Target, a valyl-tRNA synthetase tRNA-binding arm domain-containing protein from the Terrabacteria group: MLFMDRAELERELDRLKEELEDIKLERYFMLEKTSIHVPGHLRNKYDKEIGKIENRIEKVETELSLLL

Starting binder, a 125-residue nanobody: QVQLVESGGGSVQAGGSLRLSCAASGNTYRARITGWFRQGPGKEREGVASIIKVTDFTYYTDSVKGRFTISQDNAKNTIYLQMNSLKPEDTAMYFCAGGRPARNLEEFFRNVDYWGRGTQVTVSS

Predicted structure:
């Protein structure tokens, strides 16, 4: 049973890829601003949020591969 | 597309306090940094404060440090500006803004993608 059609899934994938690009740039600027010693909890927070987006992308890509 | 709607403006005597709110809607994931800018009569728009969505890390212009506090409630897609110890020179139209990642408040100003319509703050002597 599918909750989203192909067009909806493709739009969601585009959104997630845009969000991933932006959050990675945000992380890069945070690391640059704080030099070498980024507090561990900030690094973990970015890694956690990036991981959530990547997992959602993988799920959406899987759902798309099951539709034709 | 992100829509930003400010509220909480008004008139107050010098030394008073006001709290501004900005509700975001639409593709809010695009607003990685949000913040407040202001424009006084006959002046250019200037940055006031900004906050990074993921980390709550904040930036302030020197003229408001210690008096203003920016904060956010990401579950409500809302940012706030608590303004204490207000001075007549704080009189301005205050704009909520959102945009792409930036290193500092000046760079954020150049990377604003979304502007609110503004809310007026007037501080009388």
């Amino acid at each position: 049973m599918l909750f989203m059609d192909r067009a909806e899934l493709e739009r969601e994938l585009d959104r997630l890829k845009e969000e991933l690009e932006d959050i990675k740039l945000e992380r890069y600027f945070m690391l640059e601003k704080t030099s070498i010693h980024v507090p561990g909890h900030l690094r973990n927070k970015y890694d956690k949020e990036i991981g959530k987006i990547e997992n959602r992308i993988e799920k959406v890509e899987t759902e798309l591969s099951l539709l034709l | 597309q992100v829509q930003l709607v400010e509220s909480g403006g008004g008139s107050v005597q010098a030394g008073g306090s006001l709290r501004l709110s900005c509700a975001a809607s639409g593709n809010t994931y695009r607003a990685r940094i949000t913040g407040w800018f202001r424009q006084g009569p006959g002046k250019e728009r200037e940055g006031v404060a900004s906050i990074i969505k993921v980390t709550d890390f904040t930036y302030y212009t020197d003229s408001v440090k210690g008096r203003f506090t920016i904060s956010q409630d990401n579950a409500k897609n809302t940012i706030y500006l608590q303004m204490n110890s207000l001075k007549p020179e704080d009189t301005a139209m205050y704009f909520c803004a959102g945009g792409r990642p930036a290193r500092n408040l000046e760079e954020f100003f150049r990377n604003v993608d979304y502007w609110g319509r503004g809310t007026q703050v007037t501080v009388s002597s």

The site is a helical surface with an acidic stretch (E18, E19, D22, E26) beside a more hydrophobic patch (I23, F29, L42, Y46). In the binder's CDR1, Y29 lies against target R15, E18 and E19, while R30 and R32 form salt bridges to target E18 and E26, respectively. CDR2 meets the hydrophobic patch through V54 and T55, and CDR3 reaches target F29 through P101 and R103. Numbering runs sequentially along each chain and follows no antibody scheme.

All structures and outcomes here are computed predictions, with no experimental check. Each design is compared with the baseline, meaning the best sequence up to that point.

## Design 1: V54->K

Judged against the baseline, the V54->K variant's predicted hold on the target is looser. The valine rests against target I23 and Y46, whereas the lysine variant cannot be placed reliably. A charged side chain is probably costly to bury between these residues.

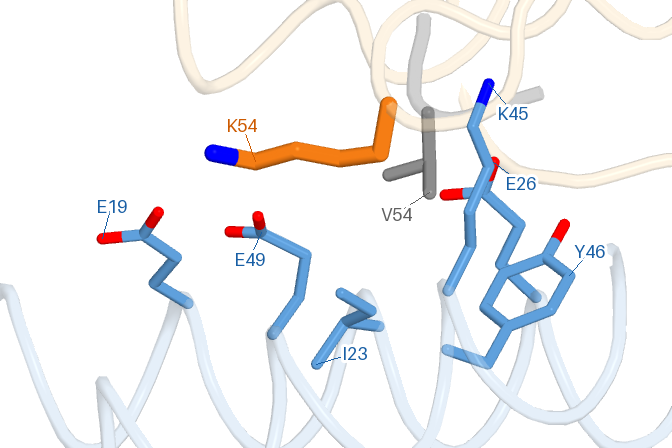
V54->K near target I23, K45 and Y46, with the old side chain in gray, the new one in orange and target residues in blue. Throughout, dashed lines are the polar contacts of just the one model drawn; the text goes by what most predictions agree on, which may be fewer bonds.

## Design 2: A102->M

The A102->M form is predicted to grip the target about as tightly as the baseline. Both side chains only graze target F29 from CDR3, so methionine's length seems to go unused. Binder P101 picks up target D22 without a clear benefit, and alanine stays.

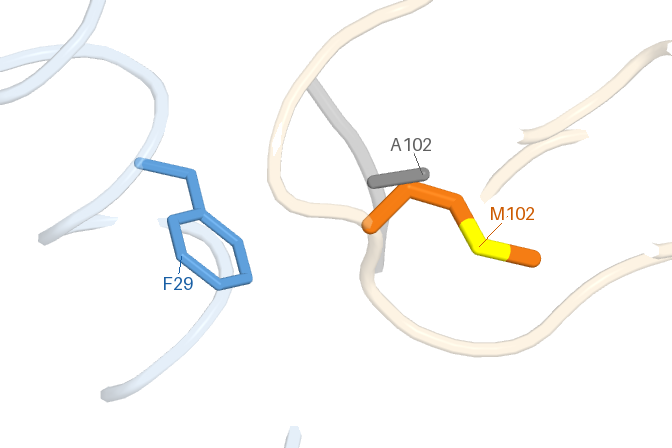
A102->M beside target F29.

## Design 3: R32->E

The complex bearing R32->E is likely looser than the baseline's, according to the prediction. This CDR1 arginine lies against target D22 and pairs with E26. Glutamate leaves no dependable binding geometry, plausibly because it brings a negative charge up to two others.

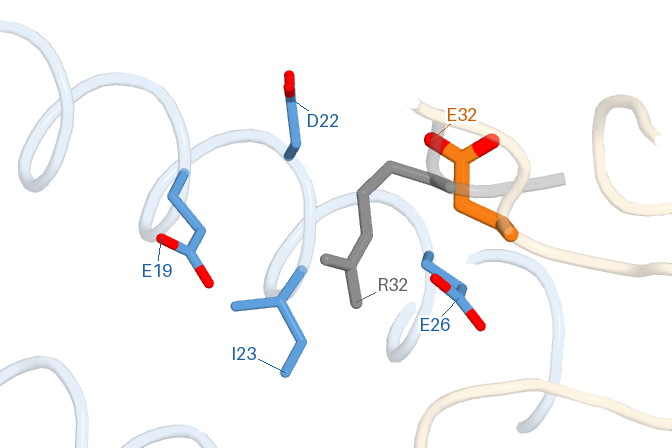
R32->E among target E19, D22, I23 and E26.

## Design 4: R32->T

The R32->T variant is expected to bind less strongly. Threonine is neutral and too short to copy arginine's reach to target D22 and E26, and the binder's placement is again uncertain. This suggests that losing the arginine hurts even without added repulsion.

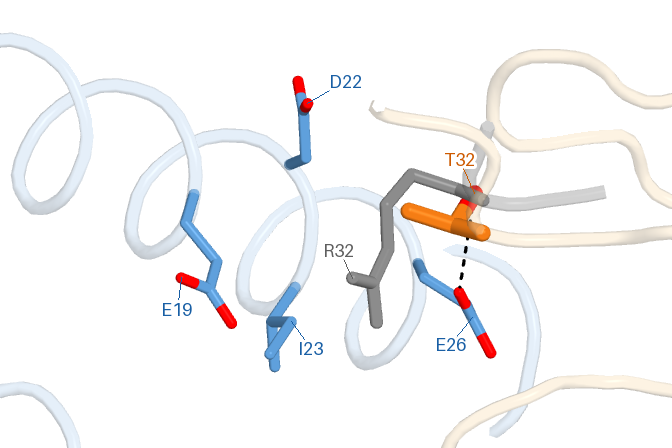
R32->T facing target D22, I23 and E26.

## Design 5: V54->W

The model suggests that V54->W has little effect on recognition of the target. Tryptophan keeps valine's contacts with target I23 and Y46 and extends to K45 and E49, while binder P101 gains target D22. There is room for a large ring, though the cost of fitting this one may cancel the extra contact. Valine stays in the baseline.

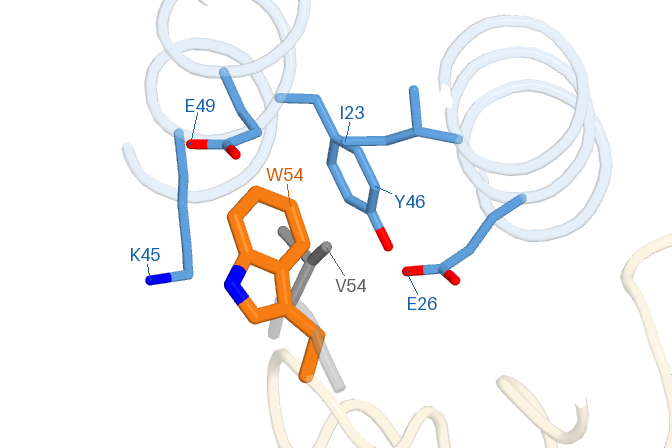
V54->W with target I23, K45, Y46 and E49.

## Design 6: P101->T

With P101->T, the modelled hold on the target is neither firmer nor looser. The CDR3 proline sits against target E26 and F29, while threonine makes no lasting contact. The contacts do not explain why that loss is tolerated, and proline is retained.

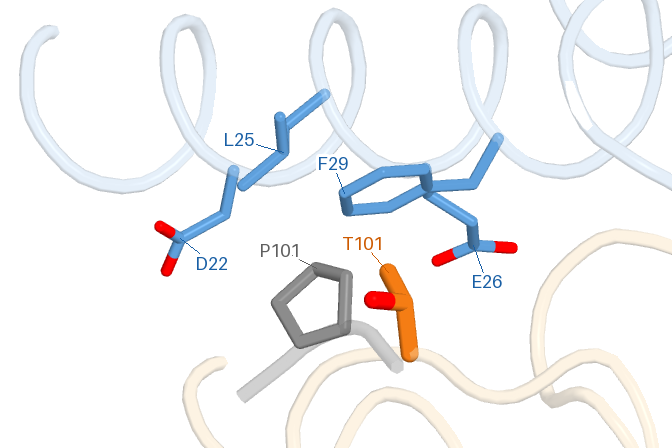
P101->T near target D22, L25, E26 and F29.

## Design 7: R103->G

The R103->G form grips about as tightly as the baseline in the prediction. Arginine leans on target F29, which glycine hardly reaches. Since the whole side chain can go, that contact probably contributes little. The baseline is unchanged.

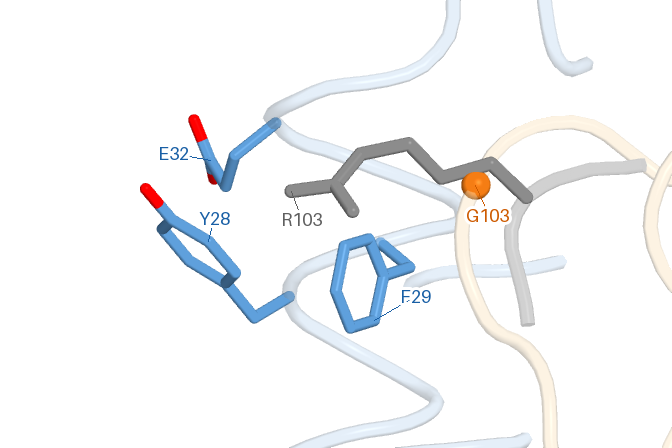
R103->G beside target Y28, F29 and E32.

## Design 8: I52->E

With I52->E, the computed complex is likely looser. This CDR2 isoleucine only skims target E26, M30 and Y46, yet the glutamate variant finds no convincing placement. An acid so near target E26 may be repelled, or the loop may need isoleucine for support.

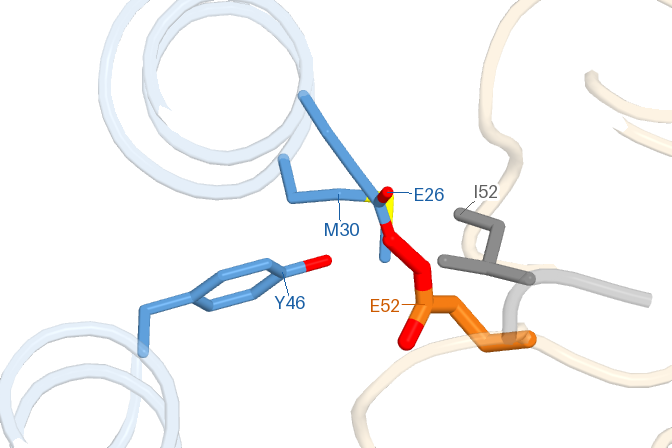
I52->E near target E26, M30 and Y46.

## Design 9: G99->S

The G99->S variant is predicted to bind more strongly, and it becomes the baseline. Neither residue makes a sustained target contact from this CDR3 position. Elsewhere, binder F57 now meets target L42 and binder P101 meets target D22, although binder R103 comes close to the like-charged target K33. Serine is less flexible than glycine, so it may help indirectly by steadying the loop.

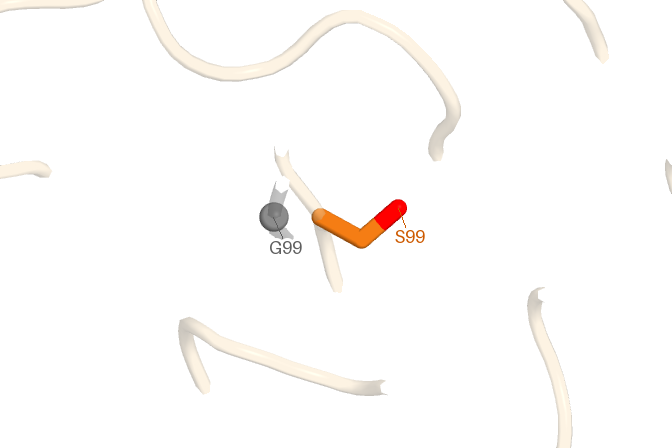
G99->S, with no target residue close enough to draw.

## Design 10: V54->F

Modelling suggests that V54->F greatly enhances recognition of the target. In this baseline, valine touches target I23, K45 and Y46, and phenylalanine keeps these while adding E49. Its flat, nonpolar ring plausibly suits the isoleucine, the tyrosine ring and the carbon stems of the two charged residues.

Contacts also appear in all three binder loops: R32 with target I23, F57 with target M30, and R100 in a salt bridge with target E21. The ring may therefore help seat the whole binder. F54 is carried forward with S99.

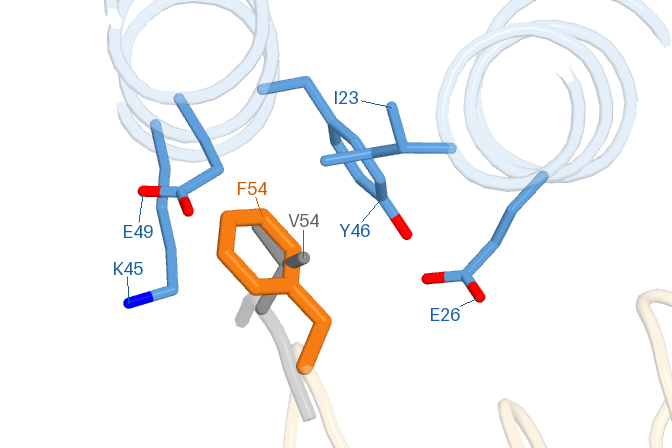
V54->F among target I23, K45, Y46 and E49.

## Design 11: F57->N

Against the updated baseline, the F57->N variant's predicted hold is essentially unchanged. The CDR2 phenylalanine lies over target M30 and L42, while asparagine just brushes M30. Those aromatic contacts appear dispensable, but the substitution offers no gain and is not kept.

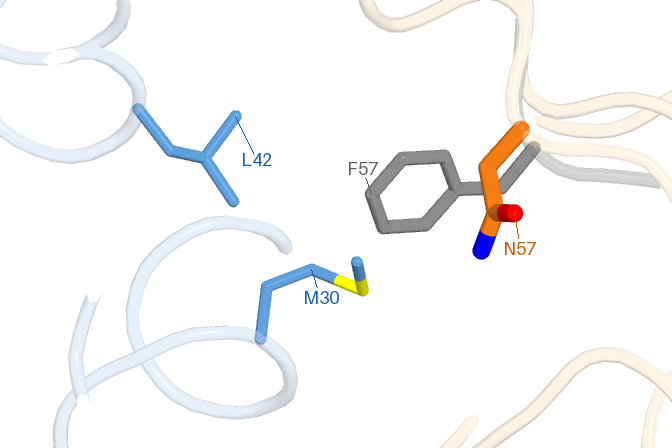
F57->N beside target M30 and L42.

## Design 12: P101->Y

The P101->Y form is expected to grip far less tightly. Proline now nestles against target D22, L25, E26 and F29, and with tyrosine no trustworthy arrangement emerges. Threonine is tolerated on the starting sequence, so excess bulk is a likelier cause than a strict need for proline, though the backgrounds differ.

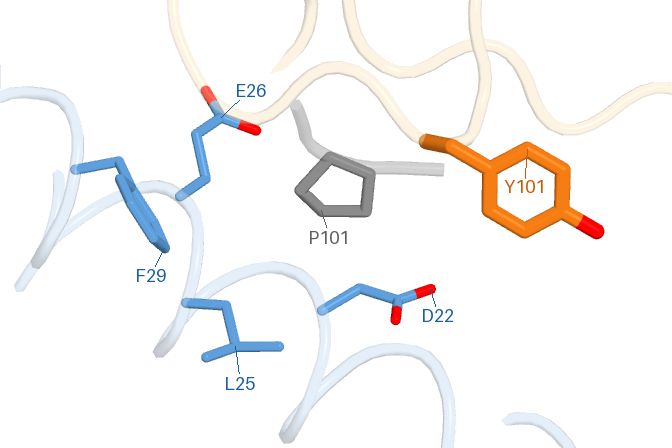
P101->Y facing target D22, L25, E26 and F29.

## Design 13: T55->V

The modelled complex bearing T55->V is likely tighter than the baseline's. Both residues contact target L42 and Y46, but valine replaces a hydroxyl with a methyl, which probably suits these neighbours better at almost the same size. Binder I52 gains contact with target E26, while binder F57 loses target L42. V55 joins F54 and S99 in the baseline.

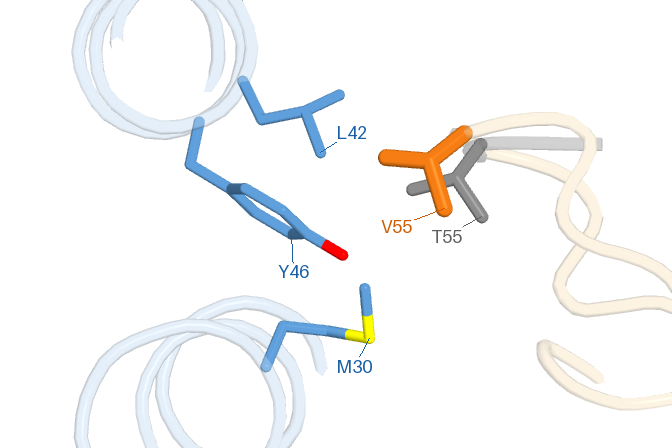
T55->V near target M30, L42 and Y46.

## Design 14: D56->G

The D56->G variant is predicted to bind about as strongly as the baseline. Neither residue engages the target consistently, despite sitting next to binder V55. The charge seems unimportant at this point in CDR2, and aspartate stays.

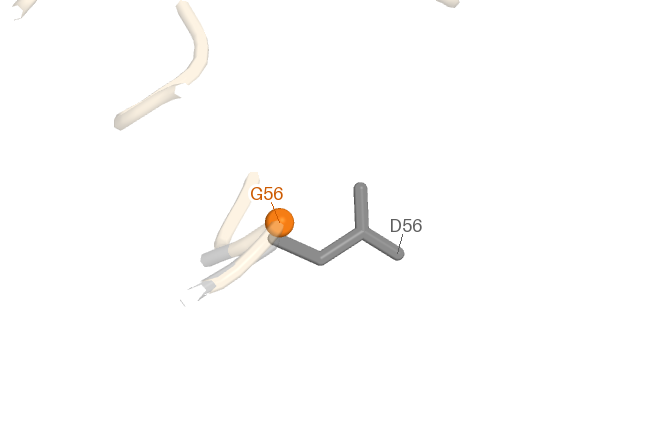
D56->G, with no target residue within drawing range.

## Design 15: A102->V

The model suggests that A102->V leaves recognition much as it is. Valine, like alanine and methionine, makes only glancing contact with target F29. Added hydrophobic bulk again seems to buy nothing here, so it is not carried forward.

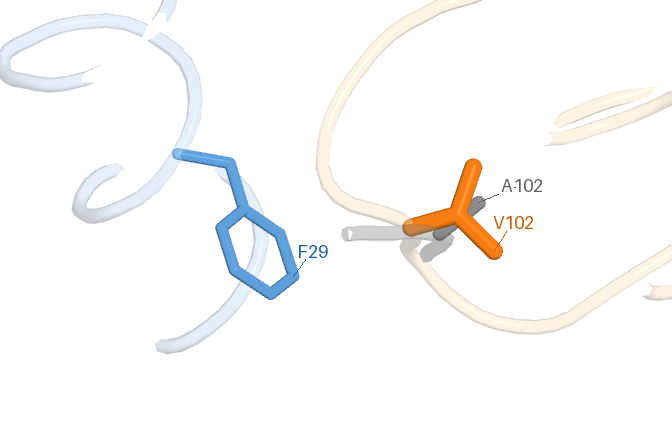
A102->V next to target F29.

## Design 16: T34->M

Compared with the baseline, the T34->M variant's computed hold is no firmer and no looser. This CDR1 position has no persistent target contact with either side chain, so it probably lies outside the binding surface. Threonine remains.

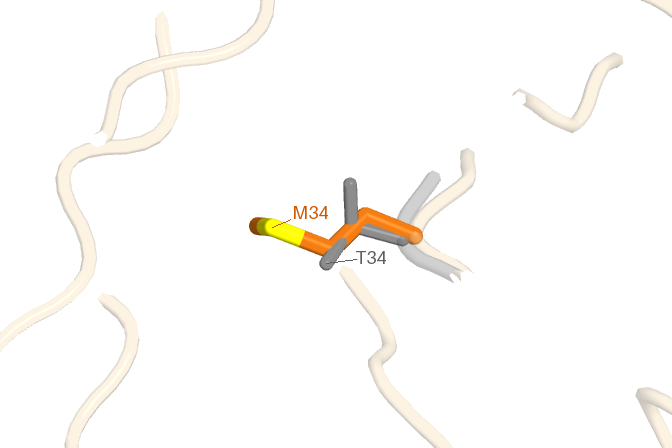
T34->M, with no target residue near enough to show.

## Design 17: F54->Y

The F54->Y form is predicted to grip far less tightly. Of phenylalanine's target partners, I23, K45, Y46 and E49, tyrosine keeps only E49, and the binder shifts. Binder R32, I52 and P101 lose their contacts with target D22, E26 and L25, respectively. New packing of binder R32 against target E26 and binder V55 against target K45 does not compensate.

The only chemical addition is a hydroxyl at the ring tip. Since the larger tryptophan is tolerated in place of valine, the hydroxyl's position or polarity is a likelier problem than overall size.

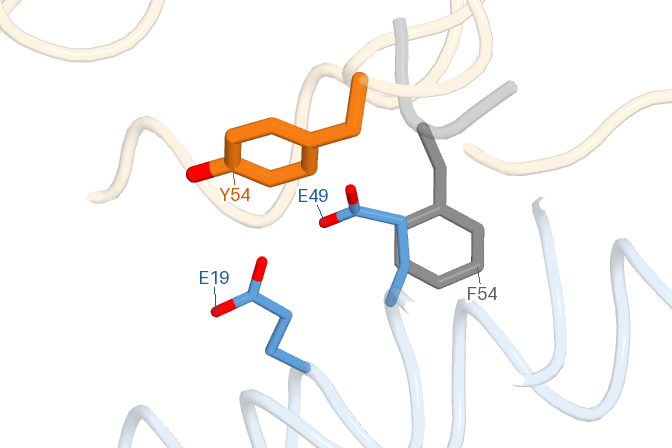
F54->Y near target E19 and E49, with the old binder overlaid on the new pose.

## Design 18: F54->L

With F54->L, the predicted complex is likely looser. Leucine reaches the same target residues, I23, K45, Y46 and E49, so the partners alone do not explain the drop. A branched side chain may cover this surface less snugly than a flat ring.

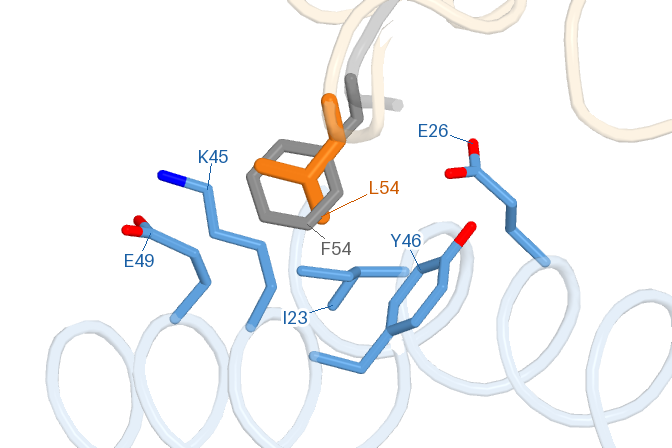
F54->L with target I23, K45, Y46 and E49.

## Design 19: R32->D

The R32->D variant is expected to bind much less strongly. Arginine lies along target D22 and I23 and forms its salt bridge to E26, whereas the aspartate variant has no well-defined position on the target. As with glutamate, attraction probably gives way to repulsion.

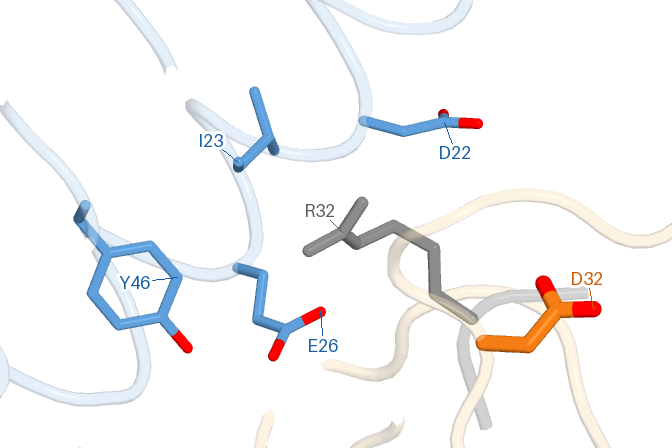
R32->D near target D22, I23, E26 and Y46.

## The resulting binder

The best design is V54->F/T55->V/G99->S: QVQLVESGGGSVQAGGSLRLSCAASGNTYRARITGWFRQGPGKEREGVASIIKFVDFTYYTDSVKGRFTISQDNAKNTIYLQMNSLKPEDTAMYFCAGSRPARNLEEFFRNVDYWGRGTQVTVSS

It is predicted to bind far better than the starting nanobody, and its interface is modelled with confidence. CDR1 follows the acidic stretch and CDR2 covers the patch around target Y46. In CDR3, R100 now forms its salt bridge with target D22, and P101 rests against target D22, L25 and E26.

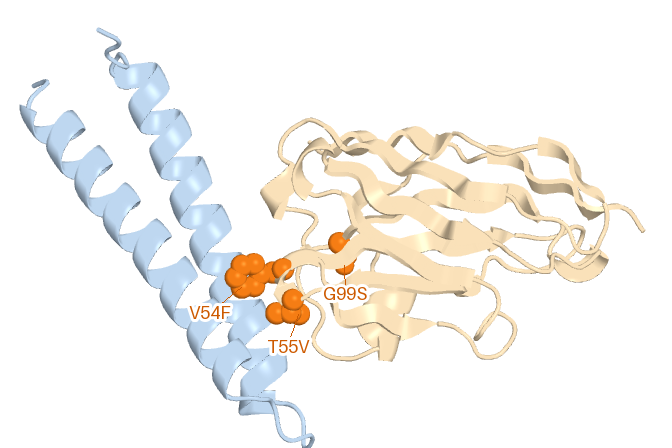
The final complex, with the target in pale blue, the binder in pale orange and the substituted side chains as orange spheres.

## What this target wants

The predictions favor positive charge opposite the acidic stretch. Binder R32 is the clearest case, since threonine and both acids fare worse. Binder Y29, R30 and R100 also contact this stretch, but their contributions are untested.

Around target Y46, the predictions favor closely fitting nonpolar side chains: phenylalanine at binder position 54 and valine at 55. Position 54 is selective, with leucine falling short of phenylalanine and tryptophan only matching valine. In CDR3 they favor a compact residue at 101 and serine over glycine at 99, the latter probably through loop shape. The substitutions tried at binder positions 34, 56, 57, 102 and 103 make little difference.

On the same computed evidence, the binder should avoid acids at 32 and 52, lysine or tyrosine at 54, and a bulky ring at 101.